Interviewer: The target is a surface-adhesin protein E-like domain-containing protein from the OM43 clade, possibly just one domain of it.

Its sequence is: MILRTLIFCFTLLSISAHAEFEFVTTNEDLDEIYFIDLSTLDILKNDHKTVQVLINYQNGFITNNSTVAFSALEENIYDCNKDTIENNFIEYYSETNARGDMVYKNDELSEFIVDFDSPEYRIKEKICN

The starting design, an 82-residue minibinder, is: MPEVEREEAERLFYKYADEGDVELIAEAIEQIMKHPGNQEKAYRIMARKIRKAGVDPEAVLAKLGERSPELERFLRLAFGLA

In silico complex, binder last:
Amino acid sequence: MILRTLIFCFTLLSISAHAEFEFVTTNEDLDEIYFIDLSTLDILKNDHKTVQVLINYQNGFITNNSTVAFSALEENIYDCNKDTIENNFIEYYSETNARGDMVYKNDELSEFIVDFDSPEYRIKEKICN
Amino acid sequence: MPEVEREEAERLFYKYADEGDVELIAEAIEQIMKHPGNQEKAYRIMARKIRKAGVDPEAVLAKLGERSPELERFLRLAFGLA
């Protein structure tokens, strides 16, 4: 009884440790599908929050090194009081859902202003409210 | 356009995209891309906004190409036209 309970709890912890992407929105052309992994959600100081974002490219995306990606995994820091995000990294993958090979990566830090009706802003609203 | 901070250049980009002023859009893009950072994310955000504002992507690319063929090439990729 105790051993089966411990195995079941250990199995549940393993499932919880897997990435669990929740759908958030699409772009207007419906060819980019945005998900967040709430297991990576972290609450920072000064009303900042970070989360990993999965983007599936339904028709593919051509990266700056001319490779074709079908998904990207990025990590952003959101200022819940402003319309800015900081991007820590973006990794591009050869298959949807961050599967296959990583075909390109950019980990140069940058900050962006985003429109109120952008997918990035909708993610901010979802995690900040 | 004089050299400005990235945030100011981005604010100008959004303003000019909403106004449909292709020449000023190209100038703002050039100012944004003078700053280091994740340029692919920036190109995607700008391309998405240009389309949403109803501005002709090829008109922006033509004006940007007069300033920088390299910037034109990367923005064209972000539009999915390359």

How does it sit?

Designer: Its first helix gathers around target Ile113. Its third lies across target Phe61 and Phe112 and offers positive side chains to target Glu74, Asp115, Asp117 and Glu120. Its fifth touches target Ile62 and Asn64. All structures and binding effects here are computed estimates, and only experiments could confirm them.

Interviewer: Binder loop residue Asn38 hydrogen-bonds to target Asn87, rests against Asn106 and bonds through its backbone to Ser110. What does Asn38 to Ser do?

Designer: The variant is expected to bind about as well as the parent sequence, which stays. Serine only grazes the target, but small packing shifts around target Phe112 may compensate.

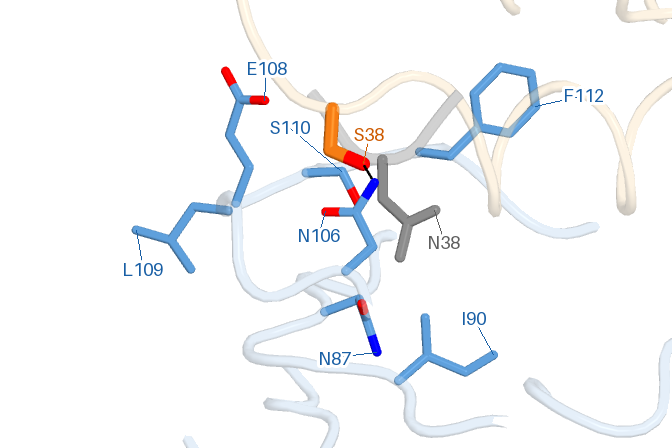
Asn38 to Ser near target Asn87, Asn106 and Ser110, with the old side chain gray, the new one orange and target residues blue. Here and below, any dashes link polar atoms that lie close in one sampled model; the text goes by what most predictions agree on, which may be fewer bonds.

Interviewer: In the third helix, Glu40 bonds to the backbone of target Asn64 and lies against Asn64 and Tyr104. What about Glu40 to Ser?

Designer: Predicted binding is essentially unchanged, and Glu40 stays. Serine touches and hydrogen-bonds to target Tyr92 instead, apparently an even trade.

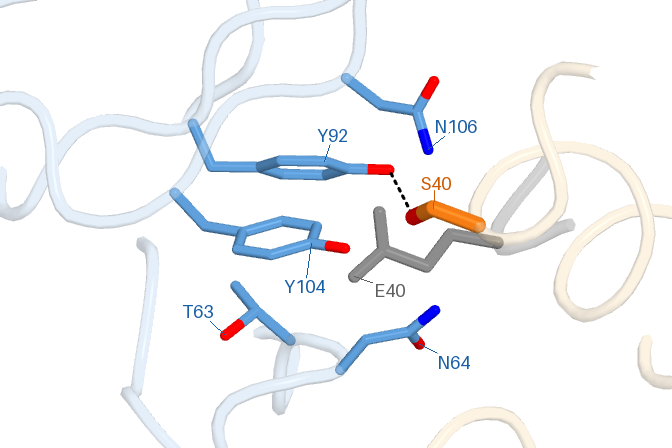
Glu40 to Ser, with target Asn64, Tyr92 and Tyr104.

Interviewer: Lys52, further along that helix, lies against target Asp117 in a salt bridge. And Lys52 to Arg?

Designer: That is expected to be a weaker binder, so lysine remains. Arginine pairs with both target Asp115 and Asp117 but loses the close packing. An extra charge pair evidently need not help.

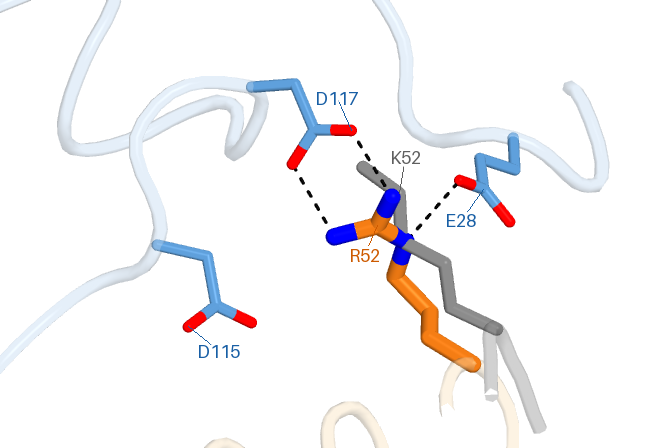
Lys52 to Arg, with target Asp115 and Asp117.

Interviewer: Ile45, in the middle of the third helix, rests on target Phe112. How does Ile45 to Asp fare?

Designer: We expect a far weaker binder, and the edit is dropped. No reliable bound arrangement emerges. Aspartate probably replaces a hydrophobic contact with a charge that is costly to bury, especially near target Glu120.

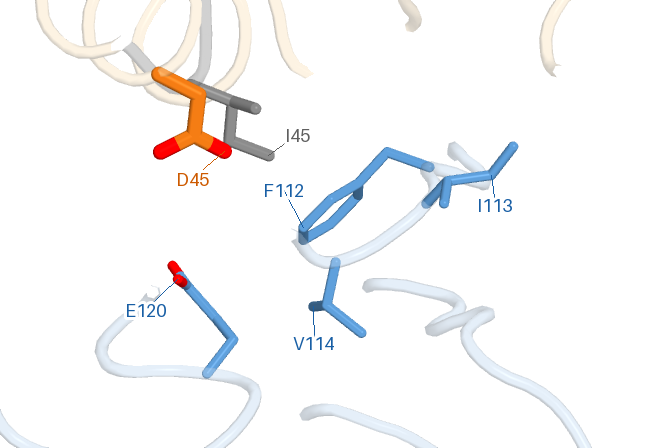
Ile45 to Asp, with target Phe112 and Glu120.

Interviewer: Back at Glu40, beside target Asn64 and Tyr104, what about Glu40 to Lys?

Designer: This variant is expected to be a weaker binder and is set aside. Lysine touches both residues but cannot accept the backbone hydrogen bond. It also adds positive charge near the binder's own Lys41 and Arg44, which may be unfavorable.

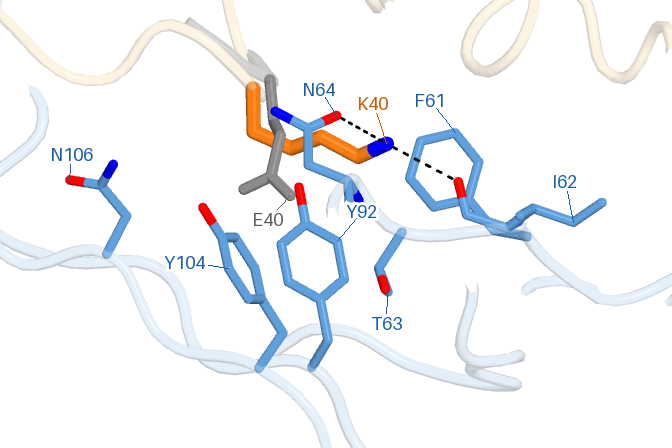
Glu40 to Lys, with target Asn64 and Tyr104.

Interviewer: What does Ile45 to Trp do at the contact with target Phe112?

Designer: It is expected to give a much weaker binder, with no dependable placement on the target, so Ile45 stays. Tryptophan is hydrophobic but probably too large. Together with the aspartate result, this suggests that size and chemistry both matter.

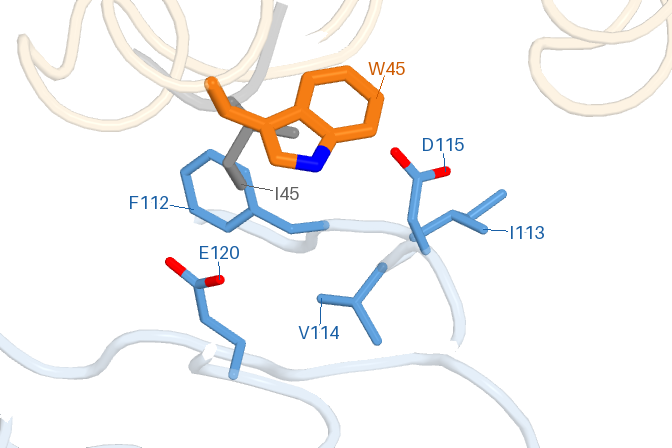
Ile45 to Trp, with target Phe112, Ile113 and Val114.

Interviewer: Arg48, also in the third helix, touches target Pro119 and pairs with Glu120. What about Arg48 to Phe?

Designer: This is expected to be a stronger binder, and it becomes the parent sequence. The ring settles against target Asn27, Ser118 and Pro119, while binder Tyr14 gains contact with target Val114. Aromatic rings often pack well on proline, which may outweigh losing this salt bridge and the one from binder Lys52 to target Asp117.

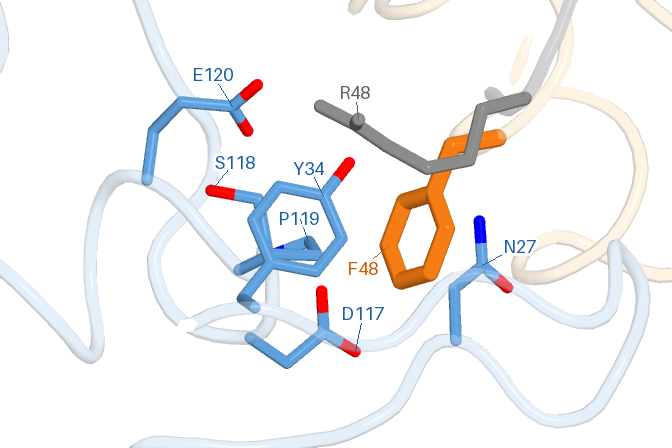
Arg48 to Phe, with target Asn27, Ser118, Pro119 and Glu120.

Interviewer: With Phe48 in place, binder Asn38 still meets target Asn87, Asn106 and Ser110. What does Asn38 to Ser do now?

Designer: Here a weaker binder is expected, so asparagine stays. Serine again makes only glancing contact, this time without the packing gains around target Phe112. That may explain why the same edit fares differently in another parent sequence.

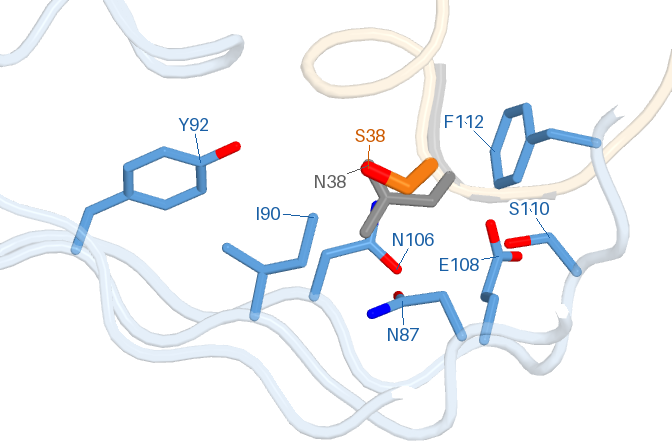
Asn38 to Ser in the Phe48 design, with target Asn87, Asn106 and Ser110.

Interviewer: Glu10, in the first helix, touches target Ile113 and hydrogen-bonds to its backbone. And Glu10 to Ala?

Designer: The variant is expected to be a far weaker binder and goes no further. Alanine keeps the touch but loses the bond, and binder Glu7 ends up close to the like-charged target Glu111. Glu10 probably helps position this helix.

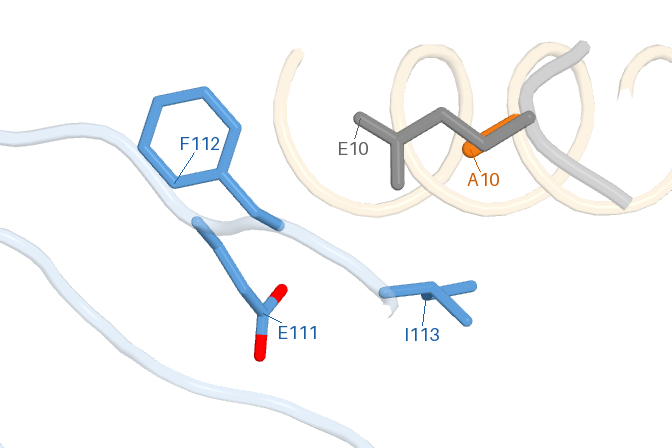
Glu10 to Ala, with target Glu111 and Ile113.

Interviewer: Arg44, in the third helix, lies on target Phe61. How about Arg44 to Val?

Designer: A much weaker binder is expected, so Arg44 remains. No convincing bound structure is predicted. Valine probably lacks the reach to cover that ring, and its branched shape suits a helix less well.

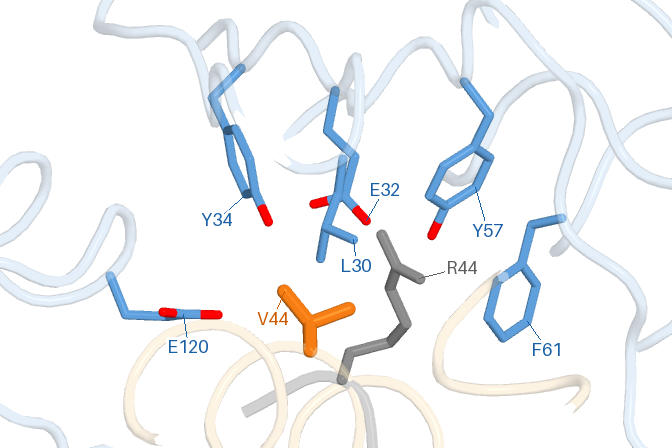
Arg44 to Val, laid onto the parent sequence's pose, with target Tyr57 and Phe61.

Interviewer: Phe79, in the fifth helix, has no consistent contact with the target. What does Phe79 to Leu do?

Designer: It is expected to make a stronger binder and joins Phe48 in the parent sequence. Leucine only brushes target Leu30, which hardly explains the gain. It may let the binder's own helices fit together better.

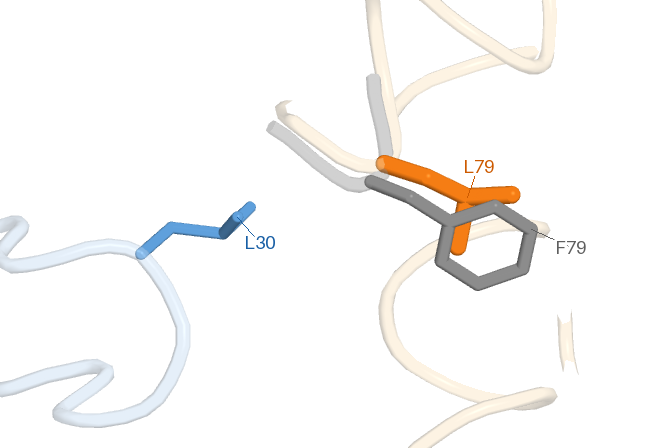
Phe79 to Leu, with target Leu30.

Interviewer: Tyr43, in the third helix, just grazes target Asn64. What about Tyr43 to Asn?

Designer: We expect a stronger binder, so Asn43 is carried forward too. Asparagine makes no lasting target contact, and binder Arg73 loses a hydrogen bond to target Ser66. The contacts leave this gain unexplained.

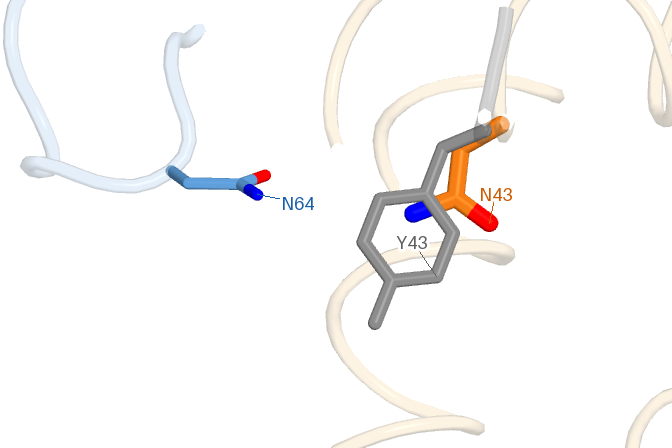
Tyr43 to Asn, with target Asn64.

Interviewer: Lys34, in the second helix, makes no regular contact with the target. And Lys34 to Arg?

Designer: That variant is expected to be a weaker binder and is not kept. Arginine also stays clear, yet binder Glu10 loses its bond to target Ile113, and binder Arg11 loses its hold on target Asp83 and Ile113. New hydrogen bonds from binder Tyr14 and Asn38 apparently do not compensate.

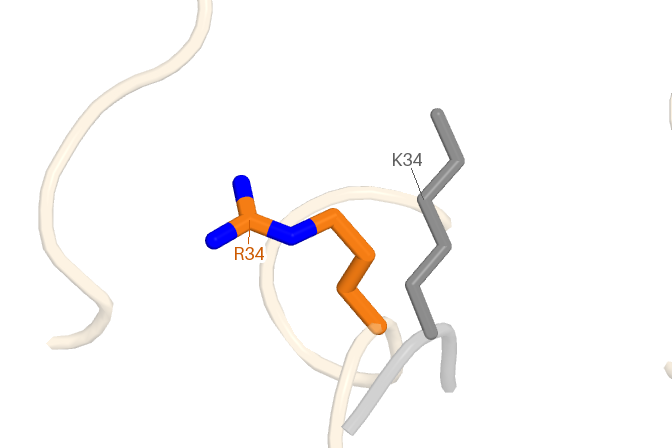
Lys34 to Arg, with no target residue close enough to be drawn.

Interviewer: Gly80, in the loop after the fifth helix, brushes target Leu30. What does Gly80 to Ser do?

Designer: The expected result is a far weaker binder, so glycine stays. Serine loses that touch, and binder Glu10 and Arg11 give up the same contacts as in the Arg34 variant, despite new hydrogen bonds elsewhere. Glycine may permit a backbone turn that serine strains.

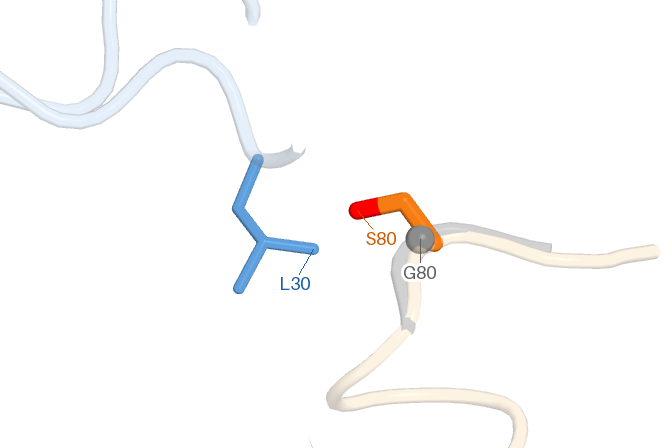
Gly80 to Ser, with target Leu30.

Interviewer: Binder Asn38 now rests on target Asn106 and bonds through its backbone to Ser110. How does Asn38 to Trp fare?

Designer: It is expected to be a weaker binder, leaving the parent sequence as it is. Tryptophan lies against target Glu108 and Leu109, and both original contacts go. As with serine, the loop probably loses the close fit that asparagine allows.

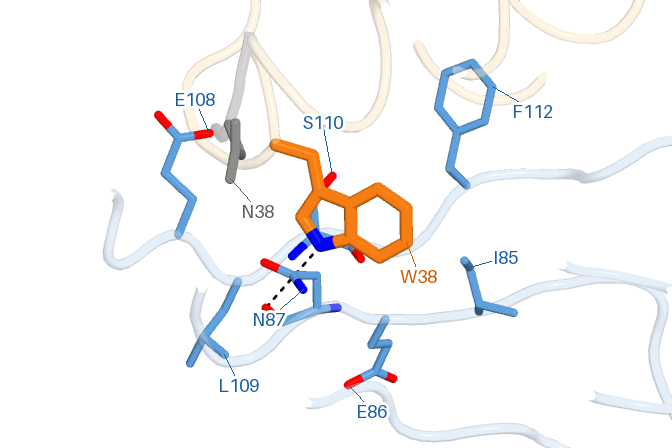
Asn38 to Trp, with target Glu108, Leu109 and Ser110.

Interviewer: Ala42, in the third helix, touches target Phe112. What about Ala42 to Met?

Designer: Neither a stronger nor a weaker binder is expected, and alanine stays. Methionine touches the same ring, while binder Glu40 picks up target Thr63 and Tyr92. There seems to be room for a flexible side chain, but little to gain.

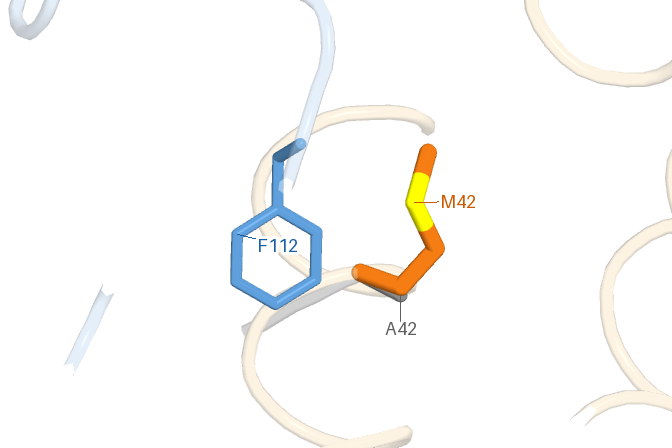
Ala42 to Met, with target Phe112.

Interviewer: Glu40 still bonds to the backbone of target Asn64 and touches Tyr104. What does Glu40 to Arg do?

Designer: We expect a far weaker binder, so Glu40 is retained. Arginine lies against target Phe61 and Asn64 and bonds to the Ile62 backbone, giving up the Asn64 bond and the Tyr104 contact. Since serine is tolerated and lysine is not, a long, positive side chain seems to be the problem.

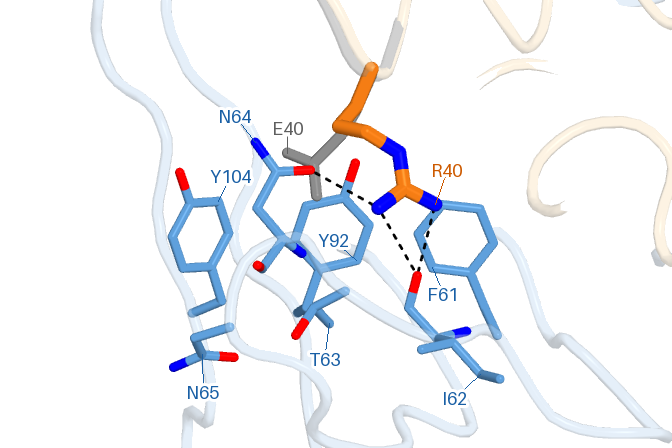
Glu40 to Arg, with target Phe61, Ile62, Asn64 and Tyr104.

Interviewer: Binder Leu79 lightly touches target Leu30. And Leu79 to Glu?

Designer: The variant is expected to be a much weaker binder, with no trustworthy bound arrangement, and leucine stays. Phenylalanine and leucine both allow a modelled complex, so a charge here may disrupt the binder's own hydrophobic packing.

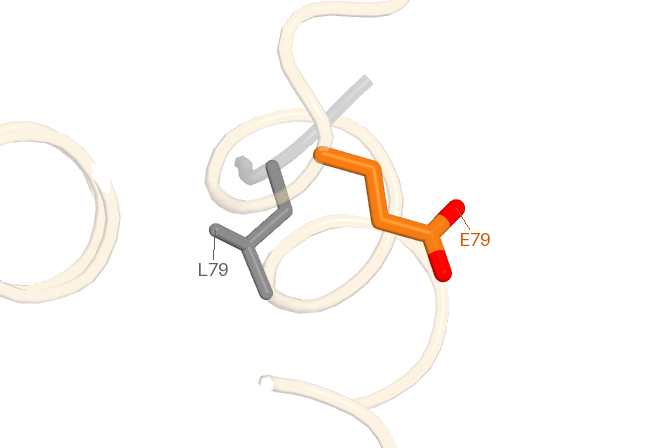
Leu79 to Glu, laid onto the parent sequence's pose, with no target residue close enough to be drawn.

Interviewer: Which design comes out best overall?

Designer: The one combining Arg48 to Phe, Phe79 to Leu and Tyr43 to Asn. It is expected to be a far stronger binder than the starting design, and its interface is predicted with confidence.

Its sequence is: MPEVEREEAERLFYKYADEGDVELIAEAIEQIMKHPGNQEKANRIMAFKIRKAGVDPEAVLAKLGERSPELERFLRLALGLA

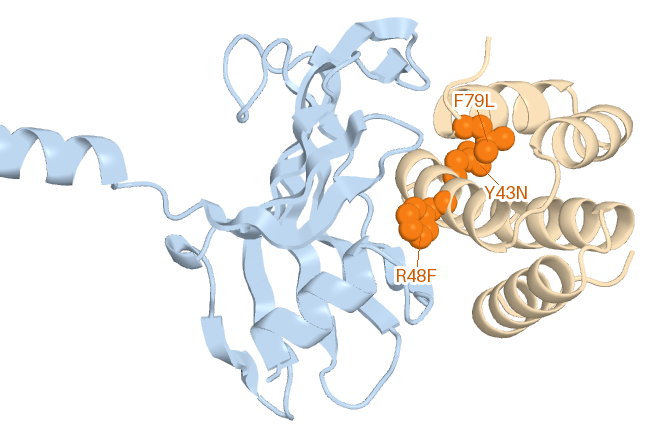
The whole final complex, with the target pale blue, the binder pale orange and the side chains that differ from the start as orange spheres.

Interviewer: What does this target want from a binder?

Designer: The predictions favor a medium-sized hydrophobic residue, Ile45, on target Phe112, and an aromatic Phe48 against target Pro119. They favor the long Arg44 on target Phe61, where in the best design it also bonds to target Glu74 and Tyr92. Glu10 should reach the backbone of target Ile113, and Asn38 should sit beside target Asn106 and Ser110.

Binder Lys41 and Lys49 pair with target acids, though neither is varied. Position 40 accepts glutamate or serine, and position 42 alanine or methionine. At or beyond the interface's edge, the predictions prefer Lys34, Asn43, Leu79 and Gly80.

They disfavor aspartate or tryptophan at 45, shortening 10 or 44, serine or tryptophan at 38, positive charge at 40, arginine at 34 or 52, glutamate at 79 and serine at 80. Although this target surface is acidic, the predictions appear to reward a close fit more than added positive charge.